The target is a PaaI family thioesterase from Bacteroidota, and the sequence shown may be one domain of a longer protein. Enzymes of this family cleave thioester bonds.

Target sequence: MQWLDPVLVKATEGQLTFAYTIRPEMTNPIGTLHGGVTAAIIDDAIGATMFSLGEPHFYTTLNNVIDYFAPAWPGQEVLAITSLIKRGRQIVHAQCEIRERNENKLLARGISNLMRTDRKKEINT

The binder is a nanobody, a single antibody domain that reaches its target mainly through three loops, CDR1 to CDR3.

Starting binder sequence: QVQLVESGGGLVQAGGSLRLSCAASGFTLSTAHVAWYRQAPGKEREWVAAIGKRSGTTKYADSVKGRFTISRDNAKNTVYLQMNSLKPEDTAVYYCYVLGFFAYWGQGTQVTVSA

This is the structural model for those sequences.
Amino acid sequence: MQWLDPVLVKATEGQLTFAYTIRPEMTNPIGTLHGGVTAAIIDDAIGATMFSLGEPHFYTTLNNVIDYFAPAWPGQEVLAITSLIKRGRQIVHAQCEIRERNENKLLARGISNLMRTDRKKEINT
Amino acid sequence: QVQLVESGGGLVQAGGSLRLSCAASGFTLSTAHVAWYRQAPGKEREWVAAIGKRSGTTKYADSVKGRFTISRDNAKNTVYLQMNSLKPEDTAVYYCYVLGFFAYWGQGTQVTVSA
């Protein structure tokens, strides 16, 4: 999602870290990061992690279960840190933590299951 | 066939400048995440700079802020790392990491900064 403006700041096998700057338009009516935007960040970061695995098929999100622990505010930088919990033949179980960058405070955590589809990735040549 | 070609490394005196290039064929870099890493002998690979997929938002490691600039030329399907005010501590192999529908590491380009 381009609107989220993710910046990839760490890549190791099965783990990515993306940085986001929280913008005023990402907030709920009380002025903190909207829970729906947090959910989109988690889903997008996990999706990119699936792309990093070299799997020939696309995966689709079956669920995204999120616990929210603390607010984030416009102007803050947050990190989305992904990891794979289990990588099965058809189902991948993944995690994404959302942390405030400066103090490493845990803001939210998502758990997702992704299912392999019949659609294969293509290289554009 | 997908290709990722890094270039622009070399030997330079301290205080000098180099521009690294990461050029892709077979896919579009403007729709991929791009980051530069470096690895000095005996050290772990270290993140240096990154550029956002389409927005051009940039981020830098503290050790290079103000000296290095990452940029993208979508017409050339290329990402650059402009390195100014080079120091001997910048000596490393520099790698481009690209993540679109697949992940690629470049083969690396050597940068050597002499005192």
């Amino acid at each position: 999602m381009q609107w989220l403006d993710p910046v990839l700041v760490k890549a190791t096998e099965g783990q990515l870290t993306f940085a986001y700057t929280i913008r005023p338009e990402m907030t709920n009516p009380i002025g903190t990061l909207h829970g729906g935007v947090t959910a989109a960040i988690i889903d997008d970061a996990i999706g990119a992690t699936m792309f990093s695995l070299g799997e020939p098929h696309f995966y689709t999100t079956l669920n995204n279960v999120i616990d929210y622990f603390a607010p984030a505010w416009p102007g803050q930088e947050v990190l989305a840190i992904t990891s794979l919990i289990k990588r099965g033949r058809q189902i991948v179980h993944a995690q994404c933590e959302i942390r405030e960058r400066n103090e490493n405070k845990l803001l939210a955590r998502g758990i997702s299951n992704l299912m392999r589809t019949d659609r294969k990735k293509e290289i554009n040549t | 066939q997908v290709q990722l070609v890094e270039s622009g490394g070399g030997l330079v005196q301290a205080g000098g400048s180099l521009r690294l290039s990461c050029a892709a064929s077979g896919f579009t870099l403007s729709t991929a995440h791009v980051a530069w890493y470096r690895q000095a002998p005996g050290k772990e690979r270290e993140w240096v700079a990154a550029i956002g997929k389409r927005s051009g938002t940039t981020k830098y490691a503290d050790s290079v802020k103000g000296r290095f600039t990452i940029s993208r030329d979508n017409a050339k399907n290329t990402v650059y790392l402009q390195m100014n005010s080079l120091k001997p501590e910048d000596t490393a192999v520099y790698y481009c990491y690209v993540l679109g529908f697949f992940a690629y590491w470049g083969q690396g380009t050597q940068v050597t900064v002499s005192a």

Residues are numbered sequentially along each chain as shown, not by an antibody scheme. Everything below, structures and outcomes alike, is computed; no assay stands behind any of it.

The site combines several surfaces. Target strand residues V7, L8, V9, K10 and A11 run through its middle, with L16, F18 and E77 alongside. Helix residues A48, F51 and S52 form a mostly greasy patch, with F58 nearby. D5 offers a negative charge at one edge, and the C-terminal tail, K121 to T125, borders another.

In the starting model, binder CDR3 covers the helix patch: L99 lies against A48, F51 and S52, while Y97 sits on L8 and A11. CDR2 handles the acidic side, where S55 and T57 hydrogen-bond to D5 and K59 forms a salt bridge with E77. This design is the first parent.

### Round 1: G26D/H33D/Y97V/F101Y

Two substitutions fall in CDR1 and two in CDR3. In the parent, G26 grazes the target's tail at I123, N124 and T125, and H33 rests on P6, L8 and F18. Y97 covers L8 and A11. F101 lies against F51 and F58, and its backbone hydrogen-bonds to K121.

The thing to know about G26D/H33D/Y97V/F101Y is that it is predicted to weaken the interaction with the target severely. The model finds no reliable placement for the variant, so there are no new contacts to read. One plausible contributor is H33D, which would put a negative charge among P6, L8 and F18, but four changes came together and none can be singled out. The parent stays.

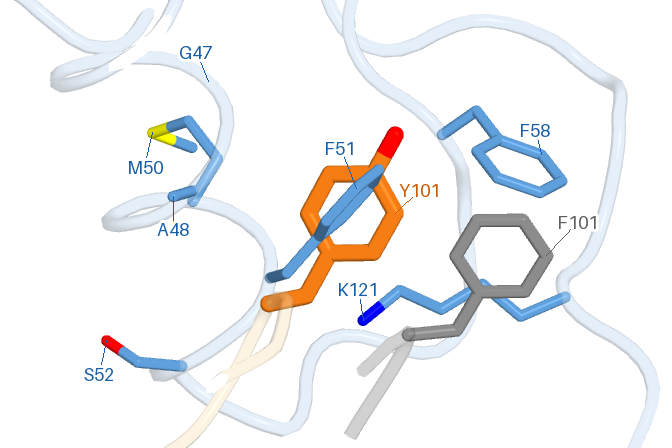
Close-up of F101Y laid onto the earlier design's pose, with the old side chain gray, the new one orange and target residues including F51, F58 and K121 blue. In every panel, a dashed line is a polar contact in that particular model; a bond that most other predictions lack is treated as absent in the text.

### Round 2: F101R

This round returns to CDR3 position 101 alone. The parent's F101 sets its ring against F51 and F58, and its backbone hydrogen-bonds to K121.

F101R is predicted to leave the binder's hold on the target tighter than the parent's. R101 keeps the backbone hydrogen bond to K121, but the packing on F51 and F58 is no longer seen. The modelled contacts therefore don't explain the gain. F101R is carried forward, and the new parent has arginine at 101.

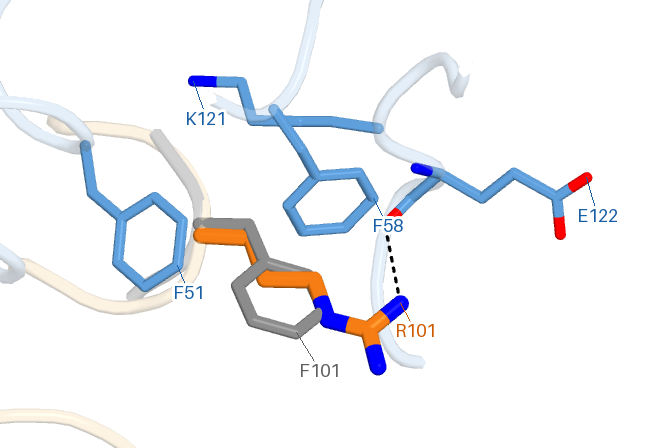
Close-up of F101R, with target residues F51, F58, K121 and E122.

### Round 3: T28I/R101G

T28, in CDR1, holds the target's tail in two ways: a backbone-to-backbone hydrogen bond with N124, and a side-chain hydrogen bond to the backbone of T125. R101 contributes its backbone hydrogen bond to K121.

With T28I/R101G installed, the binder is expected to prove a far inferior one. I28 has no lasting contact with the target, and G101 only brushes F51. Isoleucine's side chain cannot hydrogen-bond, which probably accounts for part of the lost grip on the tail, though the pair can't be separated. The parent keeps T28 and R101.

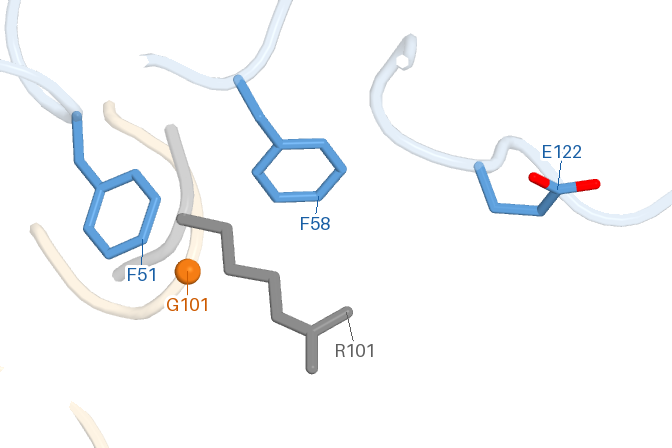
Close-up of R101G, with target residues F51, F58 and E122.

### Round 4: I51P/R54G

Both substitutions are in CDR2. I51 skims V7, and R54 lies along Q2.

The thing to know about I51P/R54G is that it is predicted to strengthen the interaction with the target. P51 now skims P6 as well as V7, and the backbone of G54 hydrogen-bonds to D5. Neighbors change too: the W47 side chain hydrogen-bonds to the backbone of L8, and K53 both packs against P6 and pairs with it backbone to backbone. L99 gives up a contact with L8. Perhaps the loss of the bulky arginine lets the loop settle closer, but the two changes are not separated. Both are carried forward.

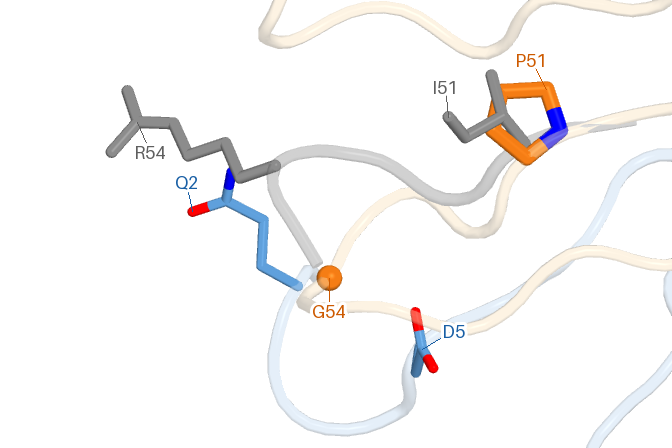
Close-up of I51P/R54G, the old binder laid onto the new pose, with target residues Q2 and D5.

### Round 5: A50G/P51A/G52L/L99R

Three neighboring CDR2 residues change along with one in CDR3. A50 grazes V7 and L8, P51 grazes P6 and V7, and G52 grazes D5, P6 and V7. L99 is the substantial contact, seated against A48, F51 and S52.

A50G/P51A/G52L/L99R is predicted to leave the binder's hold on the target much looser than the parent's. No dependable pose emerges. L99R would bring a charge to a largely greasy patch, which may be a large part of the trouble, but the CDR2 changes could share the blame. The parent is unchanged.

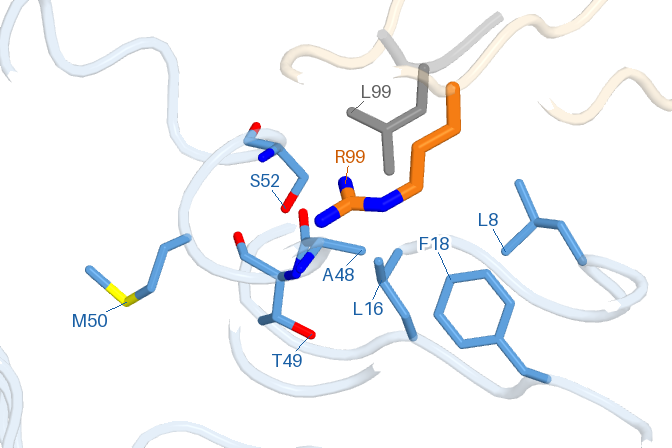
Close-up of L99R laid onto the earlier design's pose, with target residues including L16, F18, A48 and S52.

### Round 6: K59R/Y97D

K59, in CDR2, is busy: it packs against V7, A19 and E77, hydrogen-bonds to T21 and forms a salt bridge with E77. Y97, in CDR3, covers L8 and A11.

With K59R/Y97D installed, the binder is expected to prove a far inferior one, and its position on the target can't be modelled with confidence. Arginine keeps the positive charge at 59, so the more likely culprit is the negative charge that Y97D brings to L8 and A11. That remains an inference from a paired change. The parent keeps K59 and Y97.

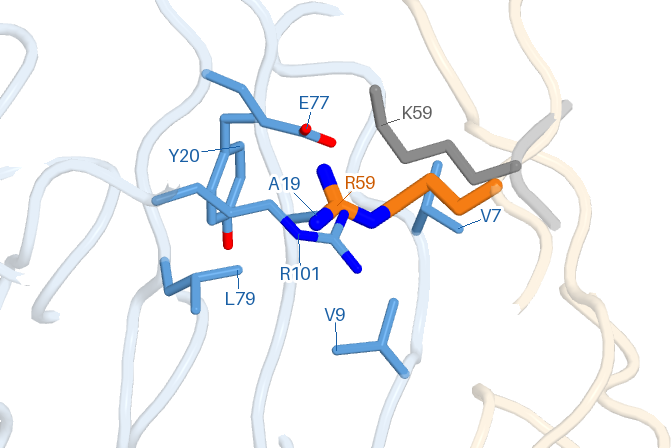
Close-up of K59R laid onto the earlier design's pose, with target residues including V7, A19 and E77.

### Round 7: R101H/Y104V

Both positions are in CDR3. In the current parent, R101 packs against F58 and T125, hydrogen-bonds to T125 through its side chain and to K121 through its backbone. Y104 just grazes I123.

The thing to know about R101H/Y104V is that it is predicted to weaken the interaction with the target greatly. H101 retains only the backbone hydrogen bond to K121, V104 has no lasting contact, and neighboring F102 loses its packing on K121. Histidine is shorter than arginine, which may be why the contacts with F58 and T125 disappear. The two changes are not told apart, and the parent stands.

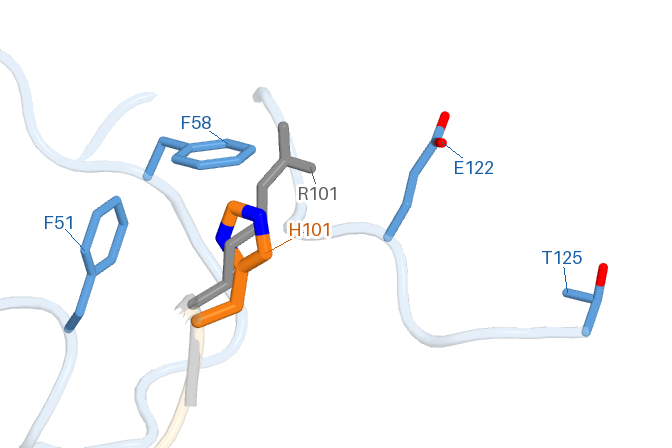
Close-up of R101H, with target residues F51, F58, E122 and T125.

### Round 8: T57S

T57, in CDR2, hydrogen-bonds to the target's D5. Serine has the same hydroxyl group but lacks threonine's methyl.

T57S is predicted to leave the binder's hold on the target about as it was in the parent. S57 makes the same hydrogen bond to D5. The shared hydroxyl is the likely reason so little changes. With no clear gain, the substitution is not carried forward and T57 remains.

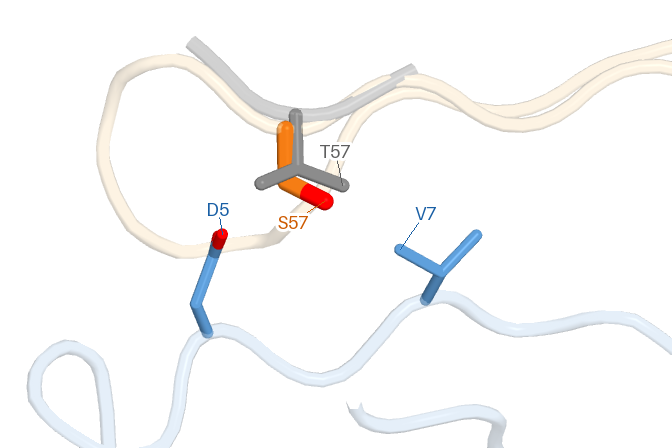
Close-up of T57S, with target residues D5 and V7.

### Round 9: Y97L

Here CDR3 position 97 changes by itself. The parent's Y97 lies across L8 and A11.

With Y97L installed, the binder is expected to prove a far inferior one. L97 still touches L8 but loses A11, and the disturbance spreads: L99 leaves A48 and F51 for L8 and L16, and R101 no longer packs against F58. Leucine is greasy enough for this spot, so the likelier problem is the loss of tyrosine's larger, aromatic side chain. The parent keeps Y97.

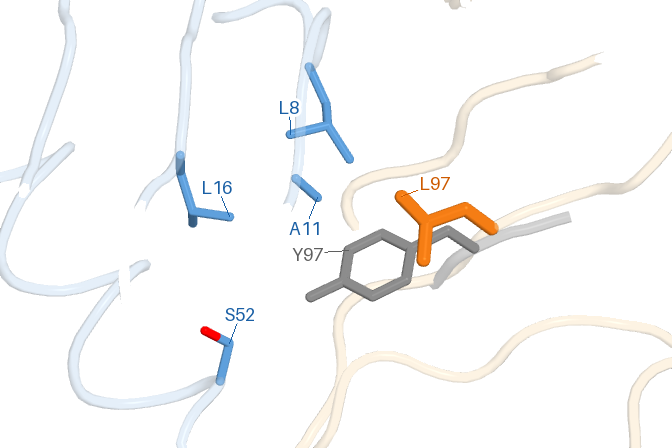
Close-up of Y97L, with target residues L8, A11, L16 and S52.

### Round 10: G52E/K59R/Y97L/F102L

G52 grazes D5, P6 and V7. K59 has its salt bridge with E77, its hydrogen bond to T21 and its packing on V7 and A19. Y97 covers L8 and A11, and F102 lies against K121 and I123.

The thing to know about G52E/K59R/Y97L/F102L is that it is predicted to weaken the interaction with the target severely, with no trustworthy pose. Y97L was already costly alone in the previous round, so it probably contributes here. What the other three add or subtract is unknown. The parent carries on unchanged.

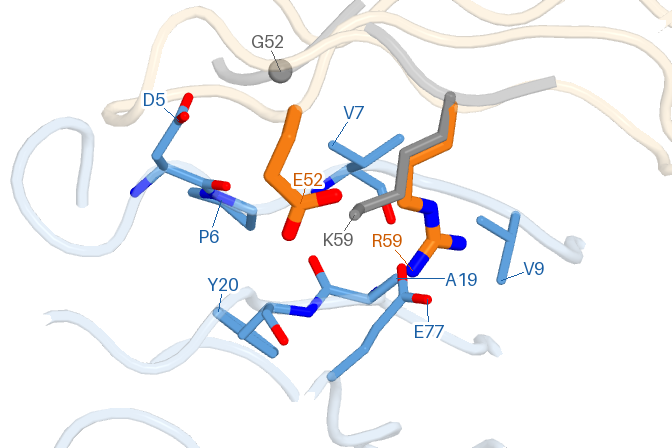
Close-up of G52E and K59R laid onto the earlier design's pose, with target residues including D5, P6, V7 and E77.

### Round 11: S30N/T31D/G100R/F102W

Two CDR1 and two CDR3 residues change. S30 skims Q2 and T31 has no lasting contact. G100 brushes F51, while F102 packs against K121 and I123.

S30N/T31D/G100R/F102W is predicted to leave the binder's hold on the target tighter than the parent's. W102 spreads over G54, E55, P56, K121 and T125, and its side chain hydrogen-bonds to the backbone of E122. The R100 side chain hydrogen-bonds to the backbone of T125. N30 and D31 only skim Q2. V2 gains N124, while the binder's G54 loses its hydrogen bond to D5. Tryptophan's larger aromatic surface may explain the broader contact, but the gain belongs to the set. All four are carried forward.

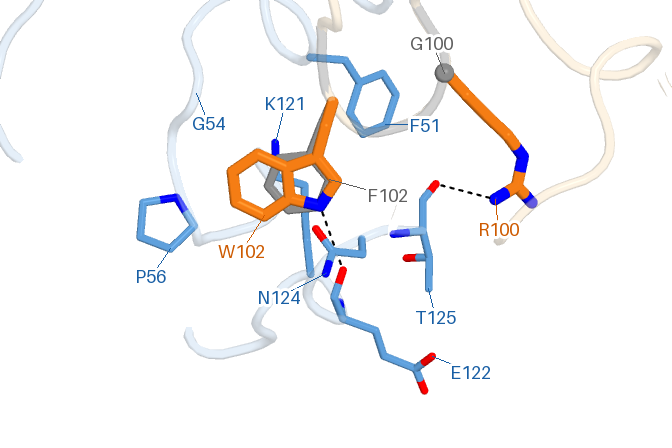
Close-up of G100R and F102W, with target residues including G54, P56, K121, E122 and T125.

### Round 12: Y97M

Position 97 is again changed alone. Y97 still sits on L8 and A11 in the new parent.

With Y97M installed, the binder is expected to prove a far inferior one, and no pose can be relied on. Methionine is greasy and fairly long but has no ring, which fits the idea that an aromatic side chain matters here. Y97 stays in the parent.

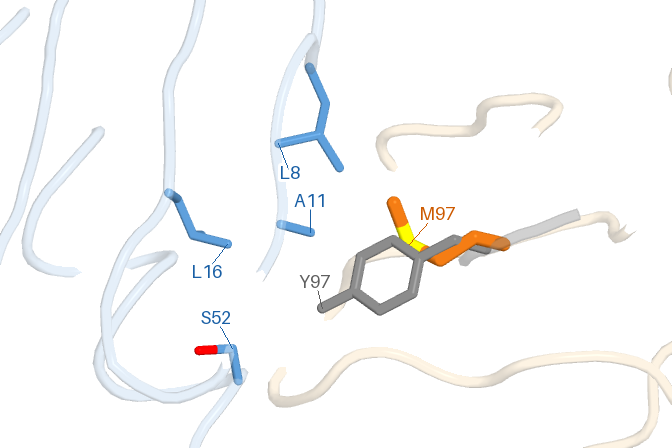
Close-up of Y97M laid onto the earlier design's pose, with target residues L8, A11, L16 and S52.

### Round 13: D31N/A50I/S55L/R100F

D31 skims Q2, and A50 grazes V7 and L8. S55 hydrogen-bonds to D5, and R100 hydrogen-bonds through its side chain to the backbone of T125.

The thing to know about D31N/A50I/S55L/R100F is that it is predicted to weaken the interaction with the target greatly. The model can't place the variant reliably. S55L and R100F each replace a hydrogen-bonding side chain with a greasy one, which may hurt, yet nothing here isolates any of the four. The parent is kept.

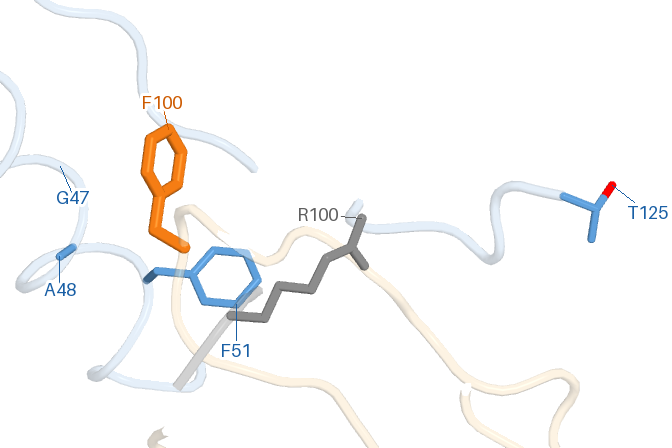
Close-up of R100F, with target residues G47, A48, F51 and T125.

### Round 14: R100G/W102G

Two CDR3 side chains are cut back to nothing. R100 reaches the backbone of T125, and W102 covers G54, E55, P56, K121 and T125 while hydrogen-bonding to the backbone of E122.

R100G/W102G is predicted to leave the binder's hold on the target looser than the parent's. Both glycines merely brush F51, and V2 loses its contact with N124. The likely reason is simple: glycine has no side chain with which to replace those contacts. The loss is shared between the two, and the parent keeps R100 and W102.

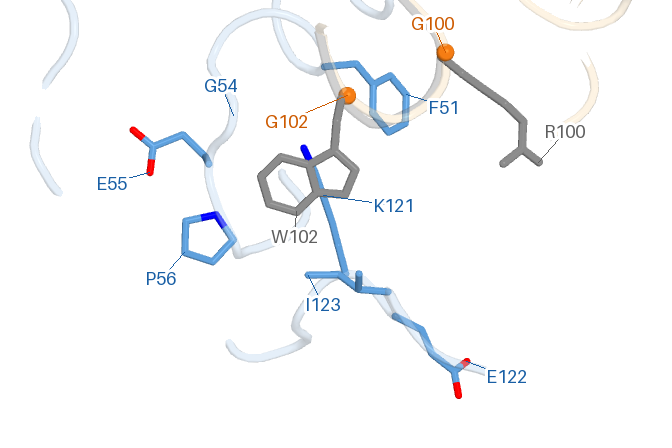
Close-up of R100G and W102G, with target residues including G54, E55, P56, K121 and E122.

### Round 15: F27V/Y97F/L99F/A103L

F27, in CDR1, has no lasting contact with the target. The rest are in CDR3: Y97 on L8 and A11, L99 against A48, F51 and S52, and A103 grazing F51 and S52.

With F27V/Y97F/L99F/A103L installed, the binder is expected to prove a far inferior one, again without a dependable pose. Y97F keeps the ring and drops only the hydroxyl. L99F and A103L both add bulk near the helix patch, where crowding is a possible cause. No single change can be blamed, and the parent stays.

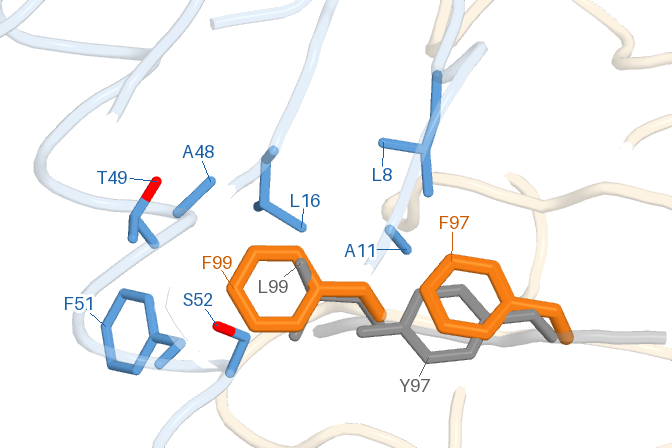
Close-up of Y97F and L99F laid onto the earlier design's pose, with target residues including L8, A11, A48, F51 and S52.

### Round 16: T57K/W102R

T57 hydrogen-bonds to D5. W102 has its broad contact with G54, E55, P56, K121 and T125, plus the hydrogen bond to the backbone of E122.

The thing to know about T57K/W102R is that it is predicted to weaken the interaction with the target. K57 only skims D5 and V7, and R102 packs against I123 alone. The backbones of the binder's G54 and S55 now hydrogen-bond to D5, but K59 loses T21 and comes near the target's own R101, a like charge. Arginine lacks tryptophan's broad aromatic surface, which may explain the smaller contact at 102. The pair is not separated, and the parent is unchanged.

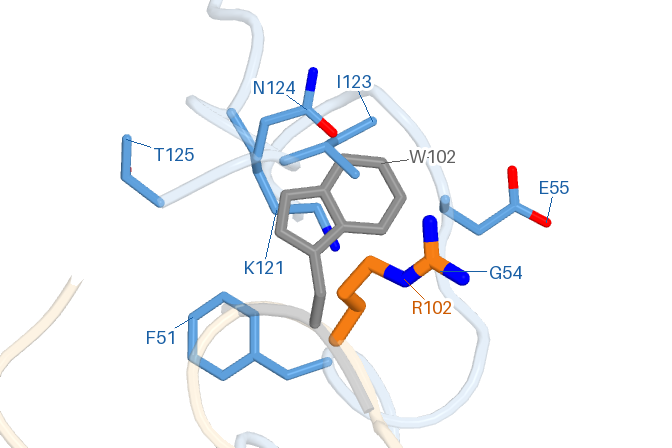
Close-up of W102R, with target residues including G54, E55, K121, I123 and T125.

### Round 17: K59R/L99R

K59 forms its salt bridge with E77, hydrogen-bonds to T21 and packs on V7 and A19. L99 sits against A48, F51 and S52.

K59R/L99R is predicted to leave the binder's hold on the target much looser than the parent's, with no reliable pose. K59R preserves the charge, so suspicion falls more on L99R, which sets a charged side chain against the greasy part of the helix patch. Neither change has been tested alone. The parent keeps K59 and L99.

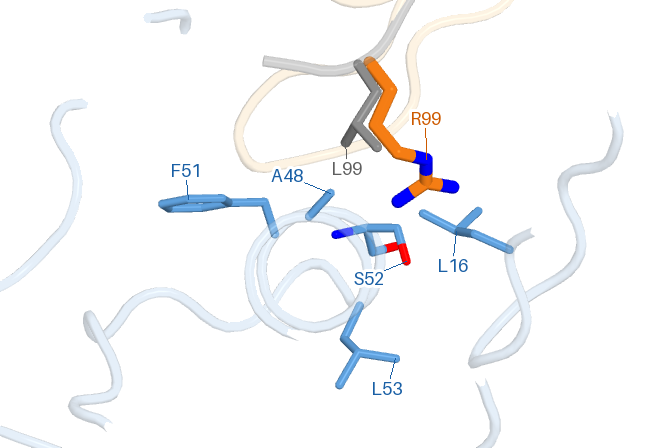
Close-up of L99R laid onto the earlier design's pose, with target residues L16, A48, F51, S52 and L53.

### Round 18: D31L

D31, in CDR1, does no more than skim Q2 in the parent.

With D31L installed, the binder is expected to prove a far inferior one. L31 has no lasting contact, and at a distance R100 loses its hydrogen bond to the backbone of T125. These small changes don't account for so large a drop. The parent keeps D31.

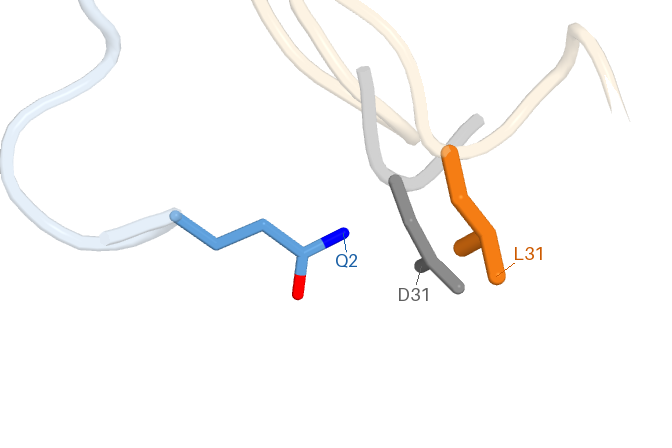
Close-up of D31L, with target residue Q2.

### Round 19: Y97R

Position 97 changes alone once more, from the tyrosine that covers L8 and A11.

The thing to know about Y97R is that it is predicted to weaken the interaction with the target severely, and the variant finds no trustworthy pose. Arginine is long enough to reach but brings a charge to a greasy spot and has no aromatic ring, a likely mismatch. The parent keeps Y97.

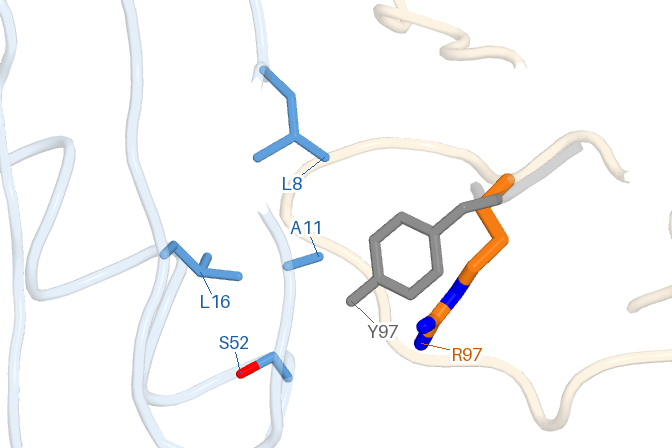
Close-up of Y97R laid onto the earlier design's pose, with target residues L8, A11, L16 and S52.

### The final design

The best design overall is the parent that emerged from round 11. It carries F101R, I51P/R54G and S30N/T31D/G100R/F102W, and is predicted to bind far better than the starting binder.

Final binder sequence: QVQLVESGGGLVQAGGSLRLSCAASGFTLNDAHVAWYRQAPGKEREWVAAPGKGSGTTKYADSVKGRFTISRDNAKNTVYLQMNSLKPEDTAVYYCYVLRRWAYWGQGTQVTVSA

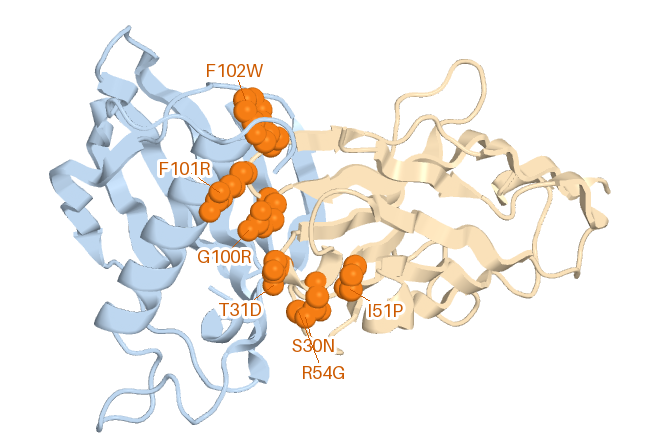
The whole final complex, with the target pale blue, the binder pale orange and the side chains that differ from the start shown as orange spheres.

### What this target wants from a binder

The predictions favor tyrosine at 97, set against the target's L8 and A11. Leucine, methionine and arginine each fare far worse there alone, so neither greasiness nor length is enough. Phenylalanine was tried only in a group, which leaves the role of the hydroxyl open.

At 99, they favor a leucine against A48, F51 and S52. Arginine and phenylalanine both appear in failing groups, so avoiding charge and extra bulk is sensible but not proven.

Toward the target's tail, arginine at 101 is favored over phenylalanine, for reasons the contacts don't show; glycine and histidine did poorly, each alongside another change. Tryptophan at 102, with its broad contact around G54 to P56 and K121, arrived in a favorable set. Glycine and arginine there belonged to weaker pairs. R100 probably helps by reaching T125.

On the acidic side, a small hydroxyl side chain at 57 suits D5, and serine serves about as well as threonine. S55 makes a similar bond. K59 answers E77 with a positive charge; arginine there was never tried alone, so it can't be ruled out. The compact P51 and G54 are favored as a pair.

Finally, a slight contact is no license to change a residue: D31 hardly meets the target, yet leucine there is predicted to be very costly.